# Mutations in a minibinder against a Rosistilla carboxypeptidase regulatory-like domain-containing protein

Target sequence: MHAISHARYGLSLPVAILAICCLGCSEDGPELGAVTGTVTLDGQPLSGALVTLAPESGRSSSGRTDEAGHYELKFTFDRAGAHVGSHLVRITTAGNPESEARSEEKLPARYNSETELKAQVESGSNQLDFELTSGGAPPSKSKPAGVSSSRSSA

Starting minibinder: SSVRYLLRLLRYYVKKRDFRKARRVYKEIMKAIKENPDEKEAYEELKKILDEYDDQIPAWVYLEQ

Folding the sequences together gives this model.
């Protein structure tokens, strides 16, 4: 048969109806925005990375990237998403230093222990993609040239 | 064996803040609930344990990967 499936994505309507985000009637707990996205390192999907968004106050949310570098944030065991608002972003390949078998950290400290990455989460759906680099090339807007010798906090 | 045993282990590891082991047990509980979806009592007890500790449990414990 010629019903070549390449031209049909039969889930178009159901996916659009996933505008279940119209659940704005949820009155339980804090307002969350759904967060998904991808992580790449030097243009390659980064599998097994732990992405954590920490709000200014309240519970952090985390997700781990799959083989395609895709993640979805989880807030609690039965709720996905993250607090609406501003978050500090931490991305690590070493896993949780307290309790998991540690893997080697592949990312520069600027993405985890020294992170200054920020993200905004809005109500509804959010796609937050992180295109990371392993090189130490500072952005051309680099920080003060005279680096203070303050490498104390890890 | 019994999901009740796993629930007691989960409470123990969460209380001790051994989240690596808590995650392992959590995943076994979720597997057991999935295999016997008519047993809502286990899910409710799981929820009670996790709500008792709330934000003390890192969100990565709940990740499926």
């Amino acid at each position: 048969m010629h019903a070549i499936s390449h031209a049909r994505y039969g889930l178009s309507l159901p996916v659009a109806i996933l505008a279940i985000c119209c659940l704005g009637c949820s009155e339980d707990g804090p307002e969350l925005g759904a967060v998904t996205g991808t992580v790449t390192l030097d243009g390659q999907p980064l599998s097994g990375a732990l992405v954590t968004l920490a709000p200014e106050s309240g519970r952090s949310s985390s997700g781990r990237t799959d083989e395609a570098g895709h993640y979805e944030l989880k807030f609690t065991f039965d709720r996905a998403g993250a607090h609406v608002g501003s978050h500090l972003v931490r991305i690590t390949t070493a896993g949780n230093p307290e309790s998991e078998a540690r893997s080697e950290e592949k990312l520069p400290a600027r993405y985890n222990s020294e992170t200054e990455l920020k993200a905004q989460v809005e109500s509804g759906s959010n796609q937050l993609d992180f295109e990371l680099t392993s090189g130490g090339a500072p952005p051309s807007k680099s920080k003060p040239a005279g680096v203070s010798s303050s490498r104390s906090s890890a | 064996s019994s999901v009740r045993y796993l629930l007691r282990l989960l409470r123990y590891y969460v209380k001790k803040r051994d989240f690596r082991k808590a995650r392992r047990v959590y995943k076994e509980i979720m597997k057991a609930i999935k295999e016997n979806p008519d047993e809502k009592e286990a899910y409710e007890e799981l929820k009670k344990i996790l709500d008792e500790y709330d934000d003390q449990i890192p969100a990565w414990v709940y990740l499926e990967q």

The starting site on this Rosistilla protein comprised strand residues L50 and S61–G63, loop residues R59, K74 and T76–D78, and N96 and E100. The 65-residue binder met it with helices 2 and 3 and its C-terminal loop. All structures and outcomes here were computed, and none was measured. Mutations refer to the binder, and each mutant was built on and compared with the current lead, initially the starting design.

## 1. Y26I, I57W, Y62M

This mutant was far less likely to bind, by the model. Binder Y26 (helix 2) and Y62 (loop) had both touched target F77, and loop residue I57 had made a backbone hydrogen bond to target R59. The mutant could not be placed reliably, but losing aromatic rings around F77 may have mattered.

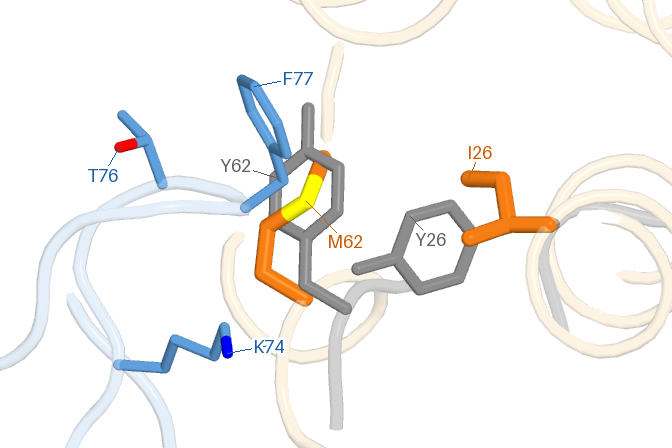
Y62M and Y26I overlaid on the earlier pose near target K74, T76 and F77, with old side chains gray, new ones orange and target residues blue. Here and below, any dashes link polar atoms that lie close in one sampled model; the text counts only contacts that most of the models share.

## 2. K47N, D51A

These helix 3 mutations gave a predicted loss. Binder K47 had lain against target F77 and formed a salt bridge with D78, while D51 only grazed F77. The new pose was uncertain, though short, neutral asparagine could not supply that bridge.

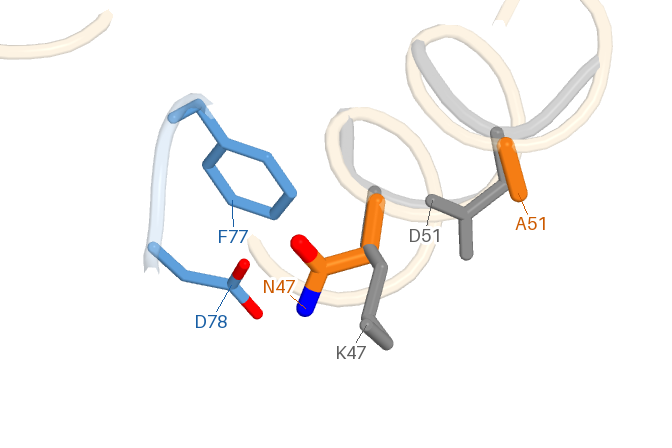
K47N and D51A overlaid on the earlier pose near target F77 and D78.

## 3. K47R, I57E

The model rated this pair less likely to bind. The pose shifted: R47 kept the bridge to target D78 but left F77, and E57 touched target L50 instead of bonding to R59. Keeping the positive charge was apparently not enough.

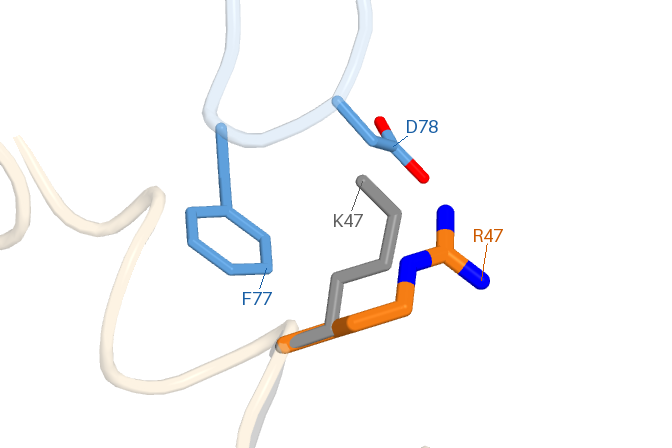
K47R near target F77 and D78, with the old binder overlaid on the new pose.

## 4. R20H, D54E

The result was a predicted gain, and this mutant became the current lead. In helix 2, R20 had contacted target E100, whereas H20 just brushed E98. In helix 3, E54 kept the backbone hydrogen bond to target R59, lost the salt bridge to it, and reached T76. The longer side chain may have fitted better, but neither mutation was tested alone.

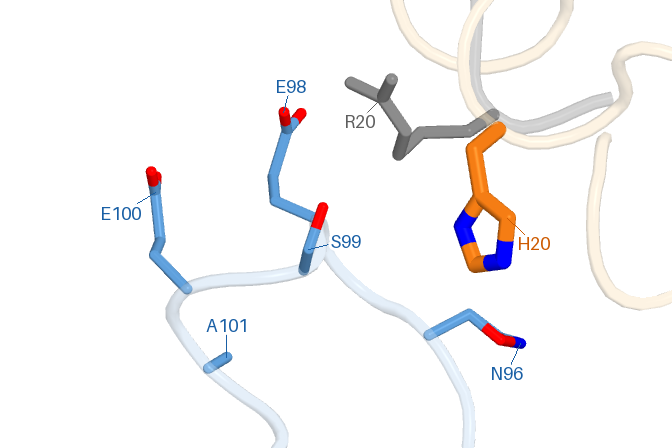
R20H near target N96 and E98–A101.

## 5. K47Q, L63F

A large predicted loss followed, with no dependable pose. Glutamine removed the charge facing target D78. Binder loop residue L63 had rested on target S62, G63 and K74, a surface that may not accommodate a rigid ring.

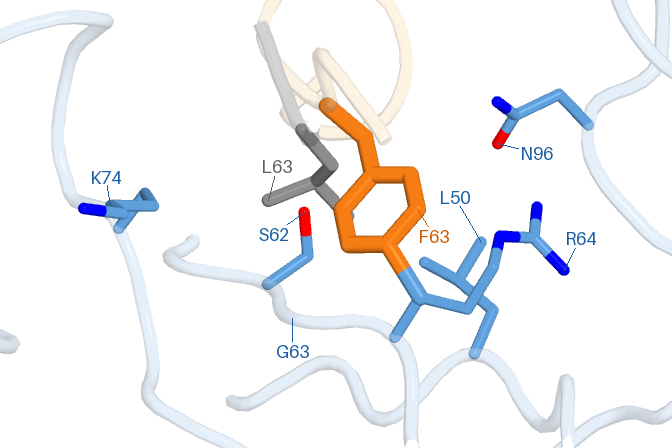
L63F near target S62–R64 and K74.

## 6. H20Y, E39M

This pair was more likely to bind, by the model, and was carried forward. Y20 lay against target P97, a common pairing for an aromatic ring, where H20 had hardly reached E98. Loop position 39 made no lasting target contact with either residue, so its contribution was unclear.

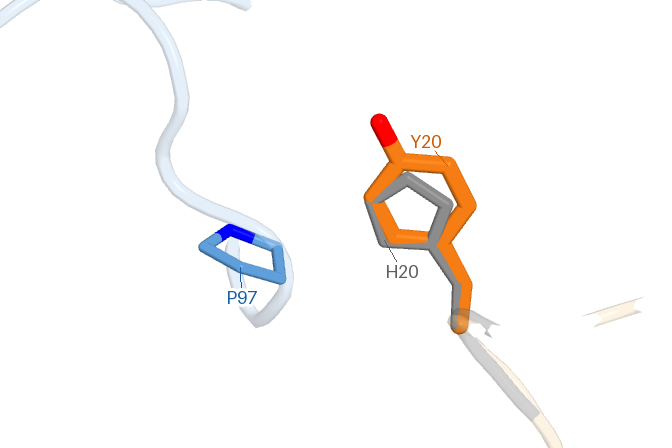
H20Y near target P97, with the old binder overlaid on the new pose.

## 7. D18N, K27R, I57T

Together these produced a predicted loss. Loop position 18 stayed off the target, R27 (helix 2) preserved the salt bridge to target E98, and T57 preserved the backbone bond to R59. Elsewhere, binder R23 approached the like-charged target R64 and binder Q65 left target D66, either of which might have contributed.

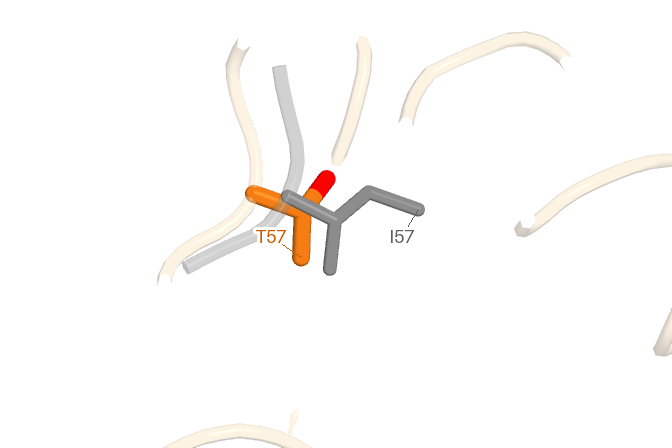
I57T, with no target residue near enough to be drawn.

## 8. K47L, Q65R

Binding became less likely in the model. L47 still touched target F77 but could not pair with D78. Terminal R65 kept the backbone bond to target R64 but traded contact with D66 for contact with that arginine. Binder E54 also lost a salt bridge to target R79, and L63 left R64, suggesting a poorer electrostatic match and fit.

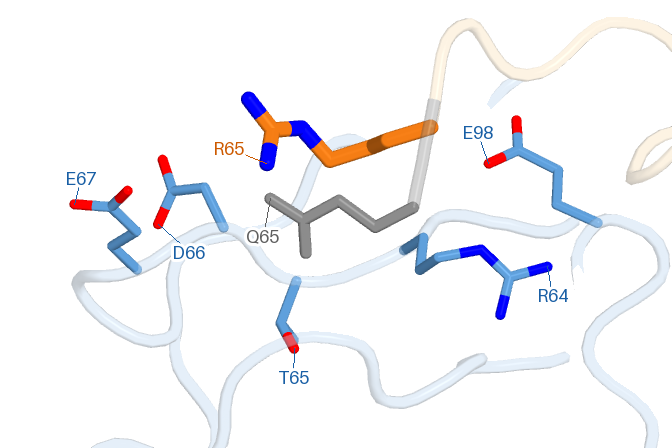
Q65R near target R64–E67 and E98.

## 9. L50N, Y62V

The predicted loss was large. Binder L50 (helix 3) had contacted target F77, and Y62 had spanned K74, T76 and F77. No trustworthy pose emerged; a polar residue and a smaller one plausibly weakened the hydrophobic cover over F77.

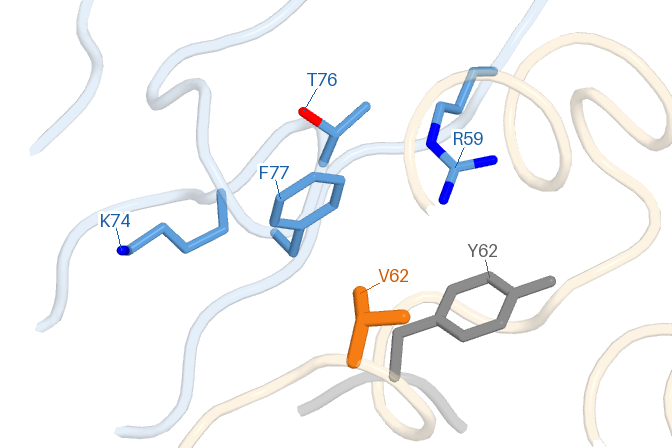
Y62V near target R59, K74, T76 and F77.

## 10. R24L, P58I, L63M

This combination was much less likely to bind, by the model, and its placement was unresolved. Binder R24 (helix 2) and P58 (loop) had only skimmed target E100 and R59, respectively, while L63 had covered S62–R64 and K74. Replacing proline or leucine may have disturbed the loop's shape.

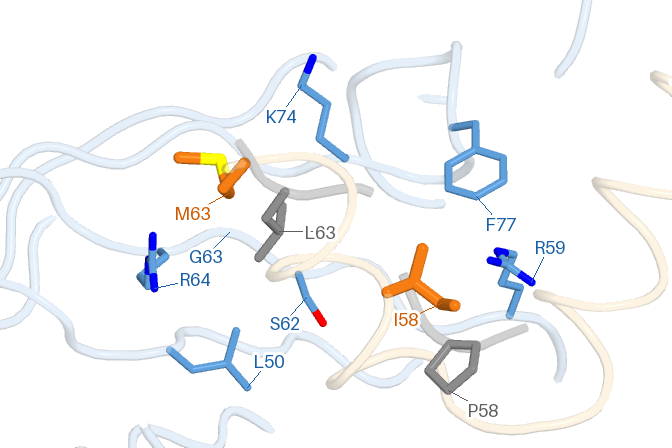
L63M and P58I near target R59, S62–R64 and K74.

## 11. R4Y, L46F, D51R

A predicted gain made this mutant the current lead. Positions 4 (helix 1) and 46 (helix 3) had no persistent target contact before or after. R51 lay along target F77, which D51 had scarcely touched, and formed a salt bridge with D78. Meanwhile, binder Y43 left F77, K47 lost its bridge to D78, and E54 its bridge to R79. Arginine's length and charge offered a likely explanation, though it was not isolated.

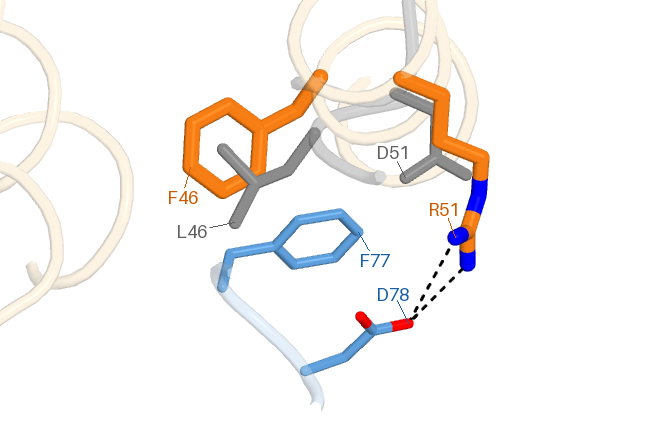
D51R and L46F near target F77 and D78.

## 12. Y26R, E54R

The model returned a large loss. R26 gave up the tyrosine's contact with target F77. R54 retained the contacts with target R59 and T76, but binder R51 lost its bridge to D78. Both the missing ring and the added positive charge could have been responsible.

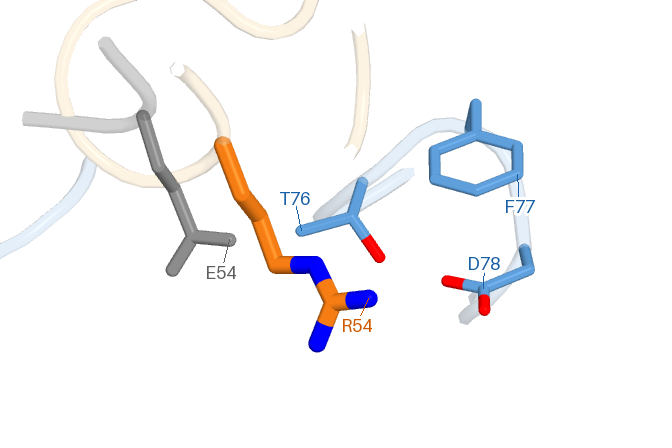
E54R near target T76–D78.

## 13. R24E, R51E

These charge reversals were predicted to make binding less likely. Position 24 had no stable target contact either way. E51 lost both target F77 and D78, consistent with an acid being unsuited to a place beside D78.

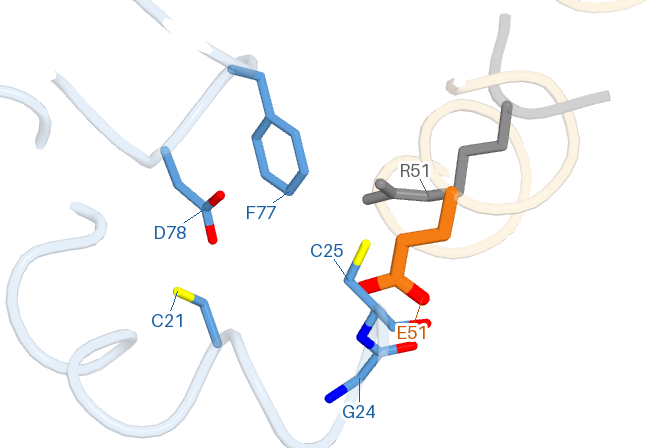
R51E near target F77 and D78.

## 14. P58F, L63I

Predicted binding fell sharply, and the pose was indeterminate. Binder P58 had been marginal to target R59, while L63 had lain on S62, G63 and K74. The loop may have needed proline's rigidity, leucine's shape, or both.

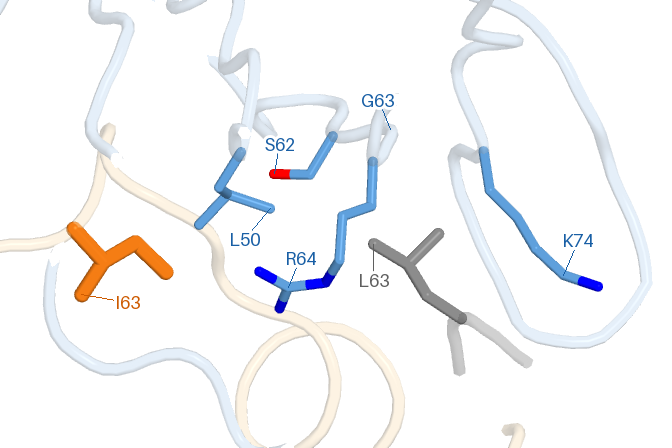
L63I overlaid on the earlier pose near target S62–R64 and K74.

## 15. R51D, E54D

Restoring both starting aspartates caused a large predicted loss. D51 no longer engaged target F77 or D78. D54 kept the backbone bond and regained the salt bridge to target R59 but left T76, so that bridge evidently did not compensate.

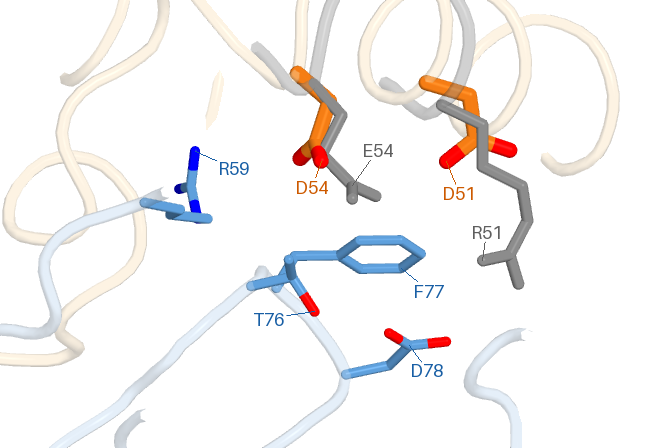
E54D and R51D near target R59 and T76–D78.

## 16. Y62H, Q65M

This mutant was far less likely to bind, by the model. H62 still touched target T76 and F77 and made a backbone bond to K74. M65 contacted target D66 but lost the backbone bond to R64. Binder A59 left target S62, while Y20 gained E98 and S99. The smaller, more polar histidine may have covered F77 less well.

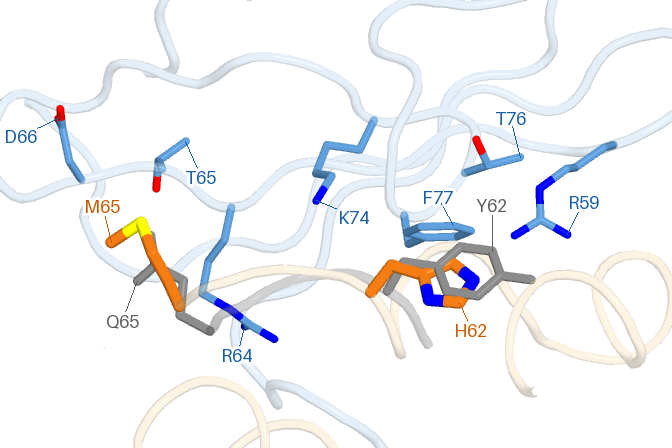
Y62H and Q65M near target R64–D66, K74, T76 and F77.

## 17. Y20D, W60H

Here the model predicted a loss. D20 touched target P97, whereas Y20 in the current lead only grazed G95. In the binder loop, H60 met target L50 as W60 had. The contacts did not explain the result, although histidine offers less hydrophobic surface.

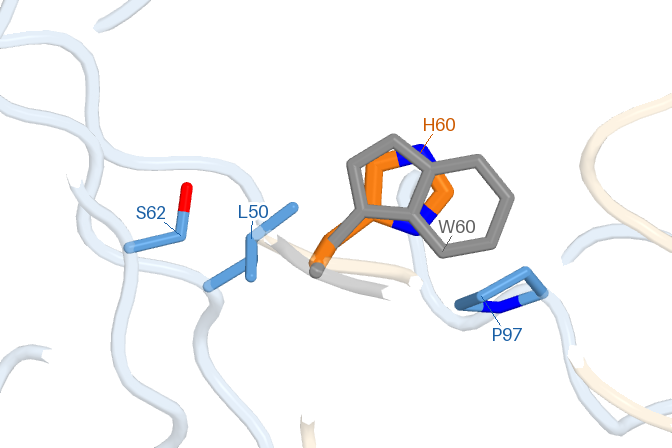
W60H near target L50, S62 and P97.

## 18. E54Q, Q65I

Predicted binding was essentially unchanged, and the current lead was kept. Q54 matched glutamate's contacts with target R59 and T76, suggesting that its charge was dispensable. I65 kept the backbone bond to target R64 and added contact with R64 and D66.

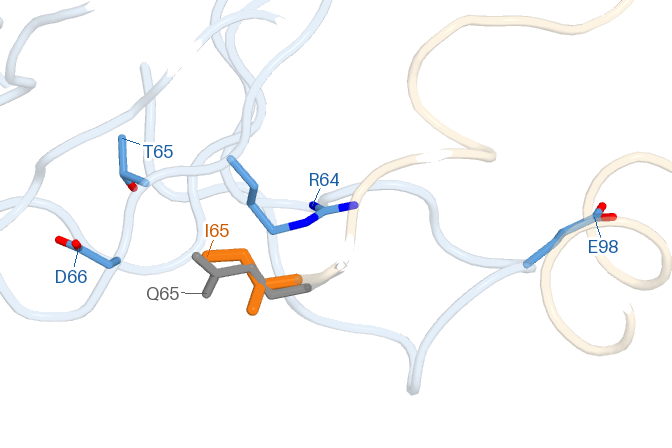
Q65I near target R64–D66 and E98.

## Final design and what the predictions favor

Mutant 11 was the best overall, carrying R4Y, R20Y, E39M, L46F, D51R and D54E. By the model, it was far more likely to bind than the start, with a confidently predicted interface.

Final sequence: SSVYYLLRLLRYYVKKRDFYKARRVYKEIMKAIKENPDMKEAYEEFKKILREYEDQIPAWVYLEQ

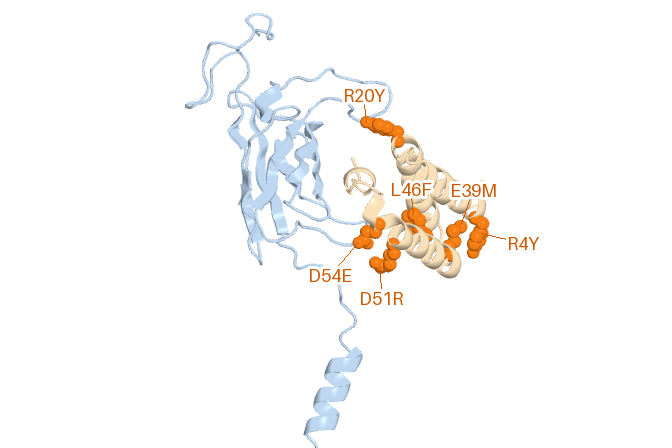
The final complex, with the target pale blue, the binder pale orange and side chains that differ from the start as orange spheres.

Because mutations came in groups, individual preferences remain inferences. The predictions favor surrounding target F77 with aromatic binder Y26 and Y62, aliphatic L50, and long, basic K47 and R51, the last also pairing with target D78. At binder position 54, glutamate or glutamine suits target T76.

In the binder loop, they favor W60 against target L50, A59 against S61 and S62, and L63 against S62, G63 and K74. Binder positions 54 and 57 make backbone bonds to target R59, and position 65 to R64, while binder R23 rests on target P97.

The changes to avoid, on these predictions, are acids at binder position 51, smaller or more polar residues around target F77, and replacements of binder K47, I57, P58 or L63, which appeared only in mutants with predicted losses.